Q: The target is a DUF3293 domain-containing protein, with this sequence: MSPAEPPPEALRQAFLTTAYGPPGARMRLCPERSRPPSWADRGQSWAIVTAWNPGACRAEHRANLHAHARLLTQVLAARLSPVAARNGTGEWTEEGLLIPGASLKQTLAWTRSFGQEAALWGVGARAALVWRTGRIERGWAVAVTEDPVTESAVAEDEG
The starting binder is a nanobody, numbered straight along its chain: QVQLVESGGGSVQAGGSLRLSCAASGSTFRKTMMGWFRQAPGKEREGVAALRPWVDVPYYADSVKGRFTVSLDNAKNTVYLQMNSLKPEDTALYYCAALVAPSGSSGYTRYTVYWGQGTQVTVSA

Here is the predicted structure of the unmutated complex.
């Protein structure tokens, strides 16, 4: 798909209707501004990225856990401090990361290297879908009102 | 505060083995990942191997798969890196890192990342 070609509408709508971010503080990408998520500090860049289910195809759980560990190592190598994210609901709940300080360039690179169709990037409440083609769809990060999400939906680490 | 102390580095000839250890002390928070990173002169730091506690799916960089093994002793808060069939390209300063989740009753908070001081591994041809 060329950078100028829009994504399939059904795929685009799946991203627009999904809740992203830390449990208890998730967001949706909306065309109109409203109350931002609590972590969307003014002037601060951020990304929300997952390594799970590349190509929007459900993968083996073990493969998803392996990919997530790879993403974590790359984020740590970039000297960034991520936050756990739980994106989506039900069987499509995906482990991901909110990555404060991530650049748009880093976000696109992670989207491509983990076989994702798109990821989220923003500065404060201004947000965008970043498609693997390089296409940017702008909007607003708007807080979701129905958190918390149960932590038992995916495998979790214990300290 | 968490402190990480690496040990086990040194010089070996190609084909040799080394075992790195990283002991974590002072931690009162839940760890979500421990792992090994390396940096050679003039290169960027890269992830080598990582393990999430209680999750038996370790990660390895492609360049070390089949040669390196990461393991975690949760009771001792110690992560190990067994390095076999070492190559000159493995020469680097090796760092341990721990990603620590906040413990608490409310809200989201950022993970805290702790780094060790590094231990040198030198592999001669």
């Amino acid at each position: 798909m060329s950078p100028a070609e829009p994504p399939p509408e059904a795929l685009r709508q799946a991203f627009l209707t999904t809740a992203y971010g830390p449990p208890g503080a998730r967001m949706r990408l909306c065309p109109e501004r409203s109350r931002p998520p609590s972590w969307a500090d003014r002037g601060q860049s951020w990304a929300i990225v997952t390594a799970w289910n590349p190509g929007a195809c459900r993968a083996e759980h073990r493969a998803n856990l392996h990919a997530h560990a790879r993403l974590l190592t790359q984020v740590l190598a970039a000297r960034l401090s991520p936050v756990a994210a739980r994106n989506g609901t039900g069987e499509w709940t995906e482990e991901g990361l909110l990555i404060p300080g991530a650049s748009l360039k880093q976000t696109l690179a992670w989207t491509r290297s983990f076989g994702q169709e798109a990821a989220l990037w923003g500065v404060g409440a201004r947000a965008a879908l970043v498609w693997r083609t390089g296409r940017i769809e702008r909007g607003w990060a708007v807080a979701v009102t129905e958190d918390p999400v149960t932590e038992s939906a995916v495998a979790e680490d214990e300290g | 505060q968490v402190q990480l102390v690496e040990s086990g580095g040194g010089s070996v000839q190609a084909g040799g083995s080394l075992r790195l250890s990283c002991a974590a002390s002072g931690s009162t928070f839940r760890k979500t990942m421990m792992g090994w990173f390396r940096q050679a002169p003039g290169k960027e730091r890269e992830g080598v191997a990582a393990l999430r506690p209680w999750v038996d799916v370790p990660y390895y960089a492609d360049s070390v798969k089949g040669r390196f093994t990461v393991s975690l002793d949760n009771a001792k808060n110690t992560v190990y890196l067994q390095m076999n069939s070492l190559k000159p390209e493995d020469t680097a300063l090796y760092y341990c890192a721990a990603l620590v989740a906040p413990s608490g009753s409310s809200g989201y908070t950022r993970y805290t990342v702790y780094w060790g001081q590094g231990t040198q591994v030198t592999v001669s041809a």
Structures and binding effects alike are computed here; plausible as they may look, none has been measured. Trial 1: evaluate the effect of W54Y+Y59E on the affinity of the binder for the target.

A: Predicted affinity decreases, so the start remains the current lead. Both positions are in CDR2. Y59 lies against A69, R70 and T73 on a target helix; E59 hydrogen-bonds to H66 but keeps only R70 of those three. W54 grazes D157, and Y54 loses even that. The binder also shifts in its pose. A likely reason is that glutamate covers less of the helix than tyrosine's ring, though the edits aren't separated.

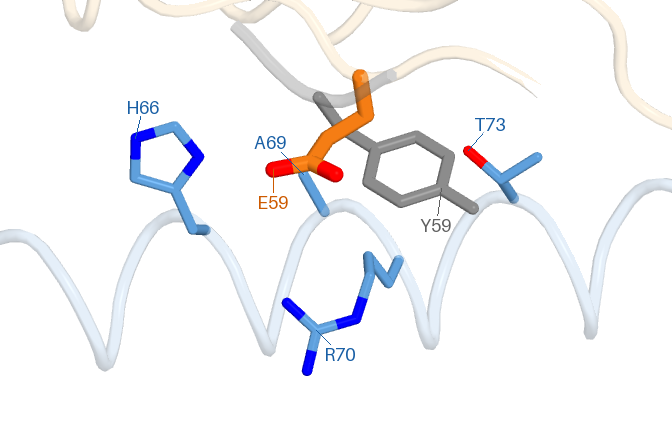
Close-up of edit Y59E, old side chain gray and new one orange, with target residues H66, A69, R70 and T73 in blue. Dashes in these pictures mark polar contacts in a single prediction; a bond that most other predictions lack is treated as absent in the text.

Q: Trial 2, on the same lead. Does P53L+W54D make the binder stick better to the target?

A: No, predicted binding stays roughly where it was, and neither edit is kept. P53 and W54, neighbours in CDR2, each just brush the target's D157, and L53 and D54 have no lasting contact. Elsewhere the binder's V57 loses R62 and V113 loses S81. The contacts at 53 and 54 were slight to begin with, which may be why losing them costs so little.

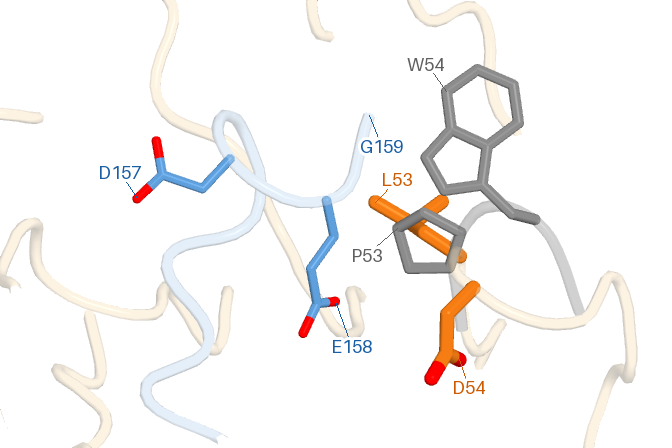
Close-up of edits P53L and W54D, with target residues D157, E158 and G159.

Q: Trial 3. What happens to binding if we go with W54G+T109I?

A: Nothing much; it's predicted to be roughly unchanged, and the lead stays as it was. G54 gives up the faint touch on D157. In CDR3, T109 only skims V83, whereas I109 forms a backbone-to-backbone hydrogen bond with A84. The binder's D56 gains a salt bridge to R62, while V113 loses S81. The gains and losses may simply offset each other.

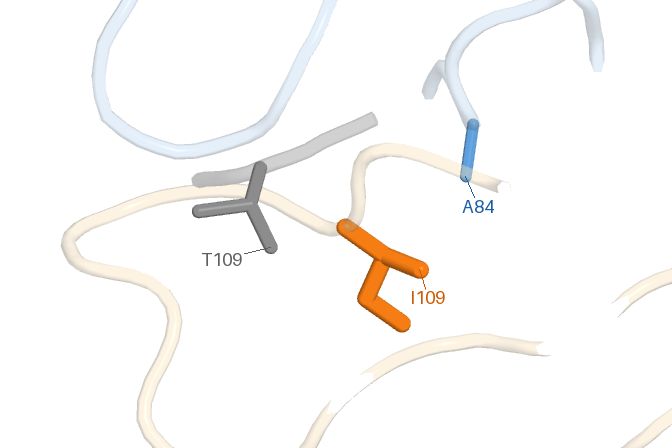
Close-up of edit T109I near target residue A84, with the old binder laid onto the new pose.

Q: Trial 4. Tell me whether the R30H+R52A+Y111P variant gains or loses affinity for the target.

A: It loses affinity, by prediction, and is dropped. R30 in CDR1 rests on E158, and H30 doesn't. R52 in CDR2 has a salt bridge with E95, which A52 cannot form. In CDR3, Y111 covers P82, V83 and A84, while P111 reaches only the first two. The pose shifts, M33 loses T73 and V57 loses R62. So many contacts go at once that the broad loss is the safest explanation; no single edit can be blamed.

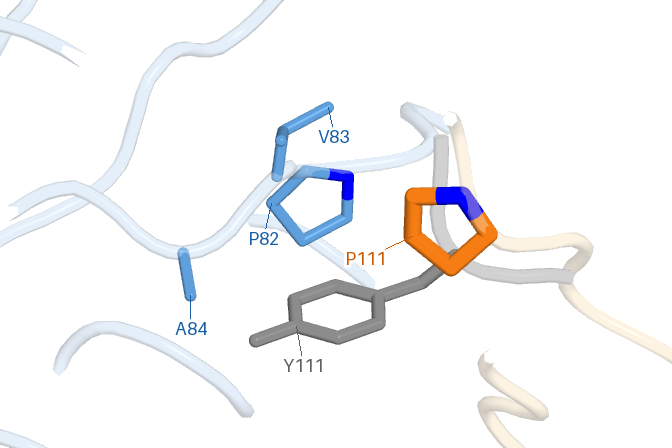
Close-up of edit Y111P, with target residues P82, V83 and A84.

Q: Trial 5. If we swap in the P53Y+T109Y+Y111V variant, does the binder hold onto the target any differently?

A: Yes, it's predicted to lose hold, and the start is still the current lead. Y111's broad contact with P82, V83 and A84 shrinks to a light touch with V111. Y109 does gain contact with A84, but Y53 finds no steady partner. M33 also loses T73, and V113 loses S81. Valine is smaller than tyrosine, so poorer cover at 111 probably contributes.

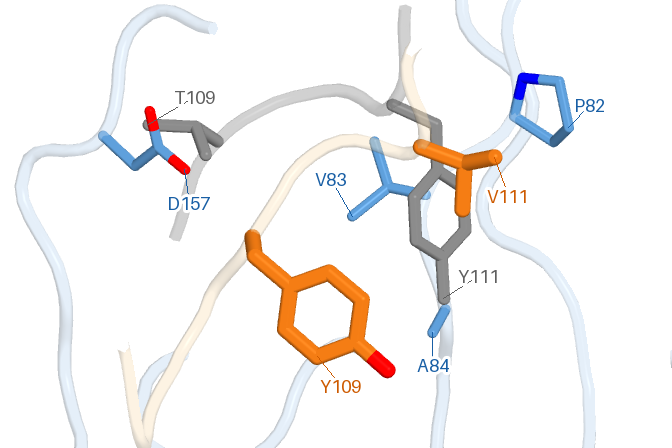
Close-up of edits T109Y and Y111V, with target residues P82, V83, A84 and D157.

Q: Trial 6. Does P58I+V113A weaken the interaction between the binder and the target?

A: No, the interaction is predicted to tighten by a large margin. Both edits are carried forward in a new current lead. I58 in CDR2 grazes H66 just as P58 did. In CDR3, V113 sits against L76 and S81, and A113 only skims L76. Around them, T32 gains a hydrogen bond to D157, while R52 gives up its salt bridge with E95 and lies on A69 and L72 instead. V57 loses R62. These mixed changes don't explain so large a gain, nor show which edit matters.

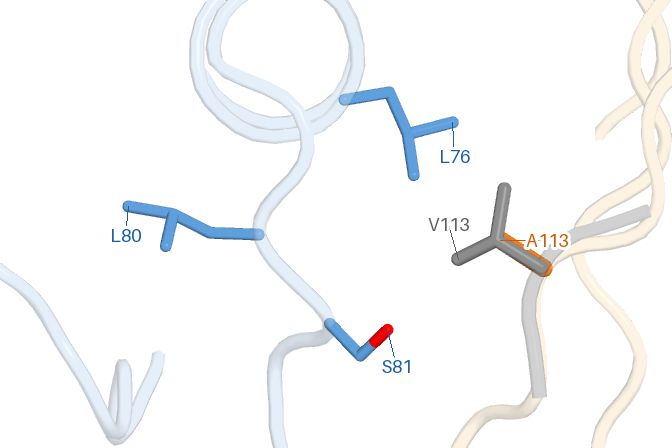
Close-up of edit V113A, with target residues L76, L80 and S81.

Q: Trial 7, on that new lead. Evaluate the effect of V57I+R110K on the affinity of the binder for the target.

A: Predicted affinity decreases sharply, so neither edit is kept. V57 in CDR2 nestles against L65 and H66; I57 touches R62 and L65 but loses H66. K110 in CDR3 skims P82 and V83, where R110 has no steady contact. The pose shifts, T32 loses D157 and M33 loses T73, though L99 gains L72. The extra bulk of isoleucine may fit poorly beside H66, but R110K came along too.

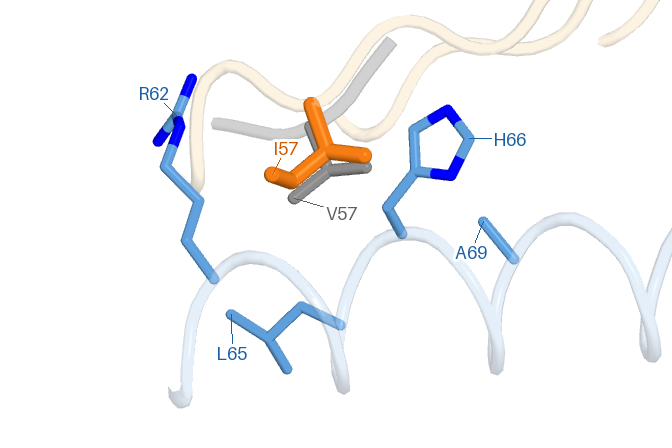
Close-up of edit V57I, with target residues R62, L65, H66 and A69.

Q: Trial 8. Does T32H+S103L make the binder stick better to the target?

A: No, predicted binding stays about the same, and the lead is unchanged. In CDR1, T32 hydrogen-bonds to D157, and H32 leans on neighbouring E158 instead. S103 in CDR3 has no steady contact, and neither does L103. One polar residue beside an acid replaces another, which may be why little changes.

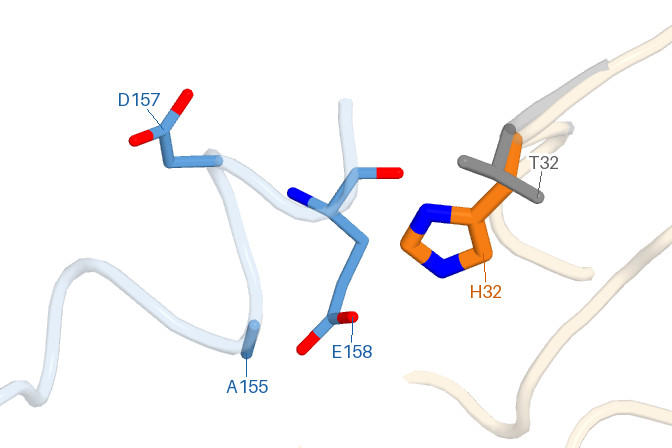
Close-up of edit T32H, with target residues A155, D157 and E158.

Q: Trial 9. What happens to binding if we go with R52F+T109I+R110K?

A: It's predicted to improve, and all three edits join the current lead. F52 covers A69 and L72, the same pair R52 touched. T109's side chain hydrogen-bonds to the backbone of E156; I109 instead pairs backbone to backbone with A84. K110 settles on V83, and V55 gains L65. Against that, T32 loses D157 and M33 loses L72 as the pose shifts. An aromatic ring plausibly suits apolar A69 and L72 better than a charged arginine, but the three edits share the credit.

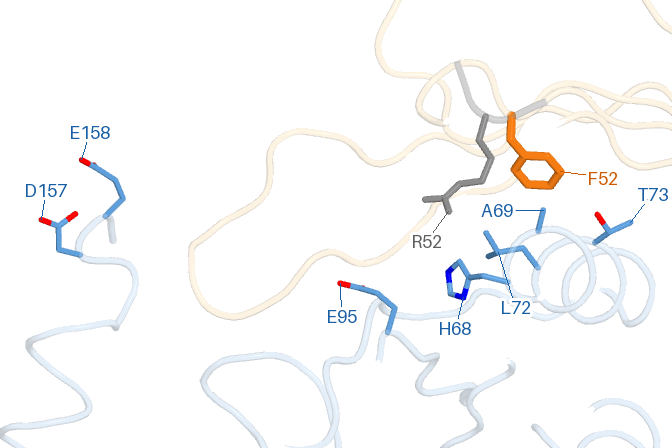
Close-up of edit R52F, with target residues including A69, L72, T73 and E95.

Q: Trial 10, on the updated lead. Tell me whether the V55S+I58T+G104T variant gains or loses affinity for the target.

A: Neither; predicted affinity is about unchanged, and the edits are left out. S55 still touches L65 and adds a hydrogen bond from its backbone to R62. T58 grazes H66 as I58 did, and position 104 has no steady contact before or after. The pose shifts, but the contacts at these positions largely survive, which fits the flat result.

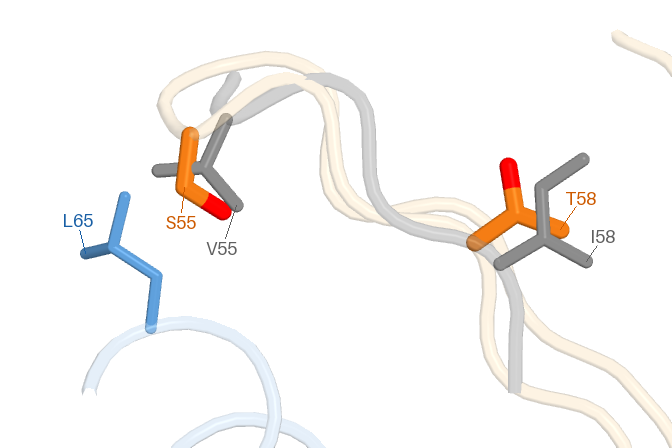
Close-up of edits V55S and I58T, with target residue L65.

Q: Trial 11. If we swap in the Y59Q+L99M+Y111V variant, does the binder hold onto the target any differently?

A: Yes, it's predicted to lose hold badly, and the lead stands. Q59 keeps R70 but loses T73. V111 keeps P82 but loses V83, A84 and the backbone hydrogen bond with P82. I109's backbone bond with A84 goes as well, and the pose shifts. M99 actually reaches further than L99, adding L72 to L76. Replacing two aromatic side chains with smaller ones probably strips away cover, though their shares can't be divided.

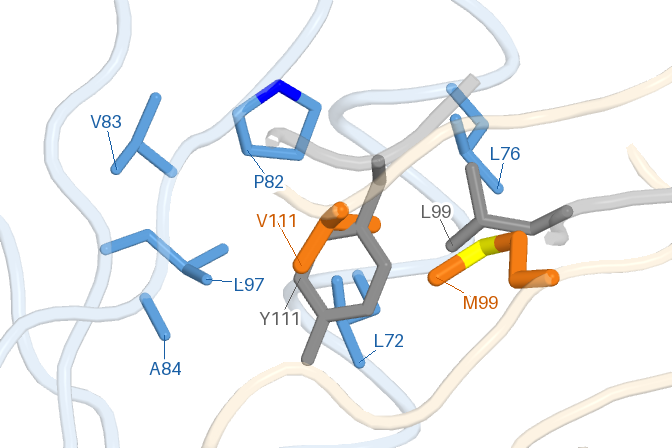
Close-up of edits L99M and Y111V, with target residues L72, L76, P82, V83, A84 and L97.

Q: Trial 12. Does V57S+I58Y+Y111F weaken the interaction between the binder and the target?

A: Yes, it's predicted to weaken it greatly, so none of the three is kept. V57's firm contact with L65 and H66 fades to a light touch with S57. Y58 only grazes H66 and A69. F111 keeps everything Y111 had: P82, V83, A84 and the backbone bond with P82. Y108 even gains A25, although the pose shifts. Serine is small and polar, a likely poor match for L65, but I58Y is not ruled out.

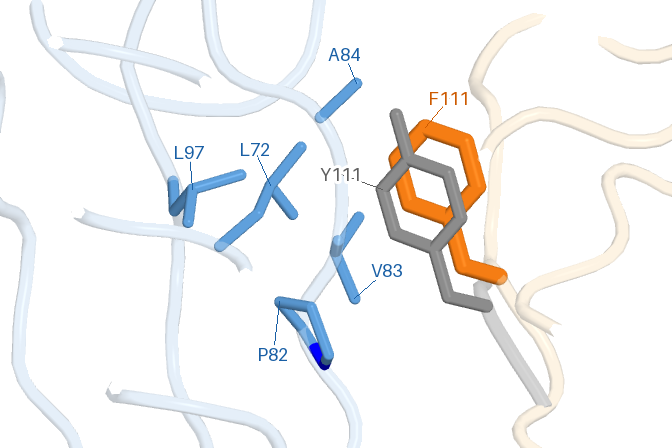
Close-up of edit Y111F, with target residues L72, P82, V83, A84 and L97.

Q: Trial 13. Evaluate the effect of V57N+L99M+G107A on the affinity of the binder for the target.

A: Predicted affinity decreases, and the current lead is untouched. N57 stays on H66 but loses L65. M99 holds L76 and adds L72, while A107 presses on P23, where G107 only skimmed P22, P23 and G24. The pose shifts too. Polar asparagine is probably a weaker partner for L65 than valine, and the added contacts in CDR3 don't make up the difference.

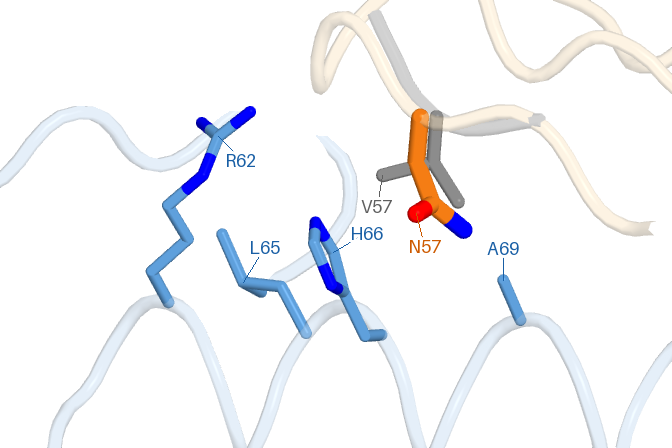
Close-up of edit V57N, with target residues R62, L65, H66 and A69.

Q: Trial 14. Does D56Y+Y108F+Y111L make the binder stick better to the target?

A: No, it's predicted to make binding worse, and all three edits are dropped. Y56 gains a backbone hydrogen bond to R62 and contact with D157, where D56 only brushed R62. F108 stays on P22 and finds W39 but leaves V83. L111 keeps the backbone bond with P82 and contact there, yet loses V83 and A84. Leucine lacks tyrosine's broad ring, a plausible part of the loss.

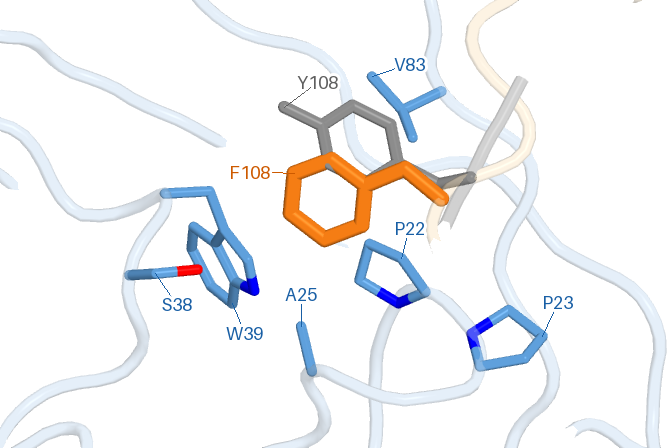
Close-up of edit Y108F, with target residues P22, P23, A25, S38, W39 and V83.

Q: Trial 15. What happens to binding if we go with W54E+Y111F?

A: It's predicted to improve, and both edits enter the current lead. F111 keeps the backbone bond with P82 and its contacts with P82 and A84, losing only V83. Position 54 has no steady contact with either tryptophan or glutamate. Phenylalanine keeps the aromatic ring without the hydroxyl, which suggests the hydroxyl isn't needed here. The contacts don't show where the gain comes from, and W54E may have a share.

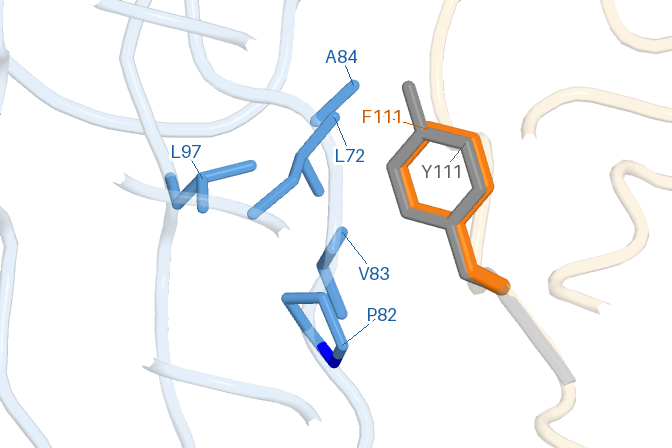
Close-up of edit Y111F in this variant, with target residues L72, P82, V83, A84 and L97.

Q: Trial 16, on that lead. Tell me whether the D56Y+L99P variant gains or loses affinity for the target.

A: It loses a great deal of affinity, by prediction, and the lead stays. Y56 keeps the backbone hydrogen bond to R62 that D56 makes. L99 sits firmly on L76, and P99 only skims it. Gains elsewhere don't rescue the design: Y108 hydrogen-bonds to S38, I109 touches A84 and F111 reaches L72. Weaker apolar contact at L76 is the likeliest visible reason, though D56Y may also matter.

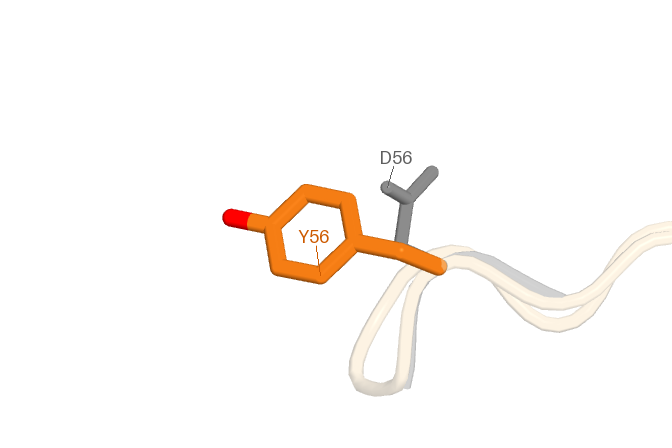
Close-up of edit D56Y, with no target residue close enough to be drawn.

Q: Trial 17. If we swap in the V57D+G107A+Y108W variant, does the binder hold onto the target any differently?

A: Yes, it's predicted to lose hold badly, and nothing is carried forward. D57 hydrogen-bonds to H66 but abandons L65. W108 touches P22, A25 and W39 yet loses V83. A107 grazes P23 and E151 rather than P22 and P23, and the framework residue Q39 loses its hydrogen bond to R79. A charged aspartate is a poor partner for apolar L65, which probably counts for more than the new bond, but the other edits cloud the picture.

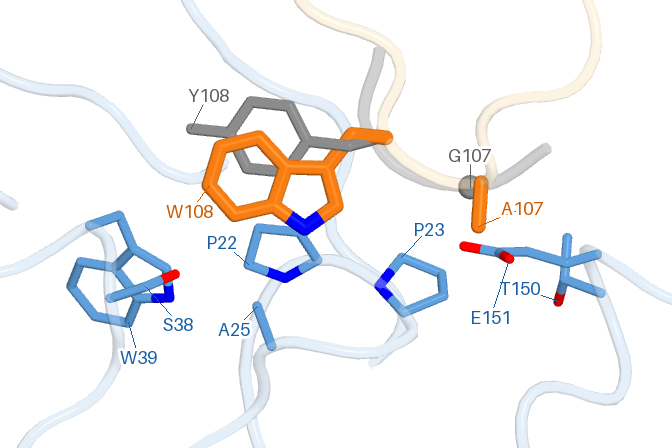
Close-up of edits G107A and Y108W, with target residues including P22, P23, A25, W39 and E151.

Q: Trial 18. Does Y59W+I109M weaken the interaction between the binder and the target?

A: Yes, it's predicted to weaken it greatly, so the lead from trial 15 stands. Yet W59 keeps R70 and T73, and M109 keeps the backbone bond with A84 while adding side-chain contact there. M33 even gains L76. Nothing in the contacts accounts for the drop. Tryptophan's larger size may strain the fit, but that is only a guess.

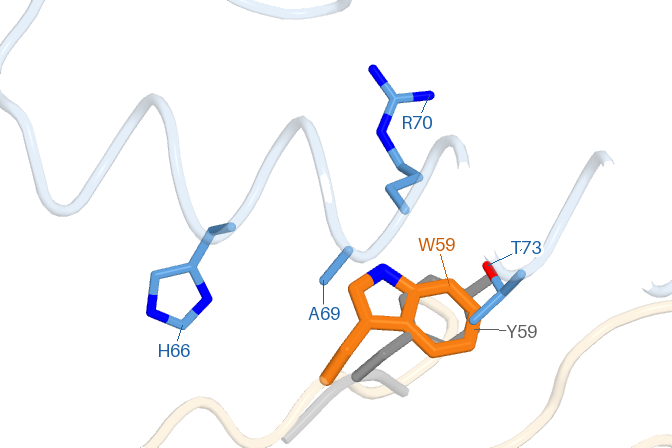
Close-up of edit Y59W, with target residues H66, A69, R70 and T73.

Q: Which design is the overall best, then?

A: The one from trial 15, predicted to bind far better than the start. It carries R52F, W54E, P58I, T109I, R110K, Y111F and V113A. Its sequence: QVQLVESGGGSVQAGGSLRLSCAASGSTFRKTMMGWFRQAPGKEREGVAALFPEVDVIYYADSVKGRFTVSLDNAKNTVYLQMNSLKPEDTALYYCAALVAPSGSSGYIKFTAYWGQGTQVTVSA

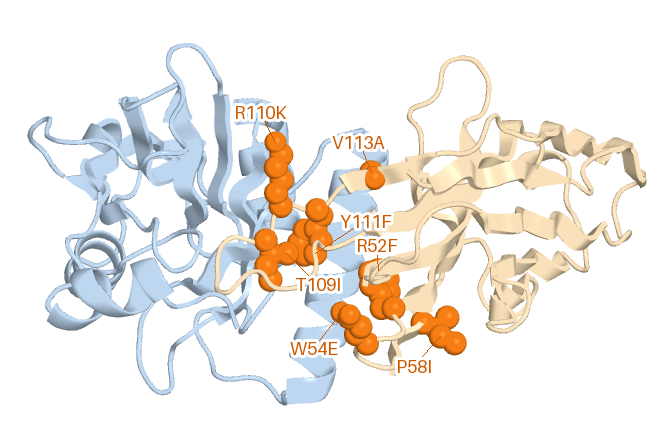
The whole final complex, target pale blue and binder pale orange, with side chains that differ from the start as orange spheres.

Q: So what does this target want from a binder?

A: The predictions favor a largely apolar surface laid along the target's helix from R62 to A77 and the P82–A84 stretch. In CDR2, position 57 wants valine against L65 and H66: isoleucine, serine, asparagine and aspartate all appear in weaker variants. Position 59 favors tyrosine on R70 and T73, since glutamate, glutamine and tryptophan all come with losses. Phenylalanine at 52 suits A69 and L72, judging by the improved trio it belongs to.

In CDR3, keep leucine at 99 against L76; proline loosens that contact, and methionine appears only in weaker variants despite reaching further. Position 111 wants an aromatic ring by P82 and A84. Phenylalanine serves in the best design, although it also appears in one poor combination, while valine, leucine and proline occur only in losing ones. Tyrosine at 108, on P22 and V83, looks safer than phenylalanine or tryptophan. Isoleucine at 109 brings the backbone bond with A84, and lysine at 110 can rest on V83, though lysine has featured in both a gain and a loss.

Isoleucine at 58 and alanine at 113 are worth keeping as a pair, even though the contacts don't explain their large predicted benefit. Position 54 is more forgiving, having little contact to lose. Above all, avoid putting polar or charged groups against L65, or trading broad side chains for small ones where they cover the helix and P82–A84. Extra contacts alone are no guarantee: several variants gain them and are still predicted to bind worse. Because nearly every edit was tried in company, these are leanings about single positions, not proofs.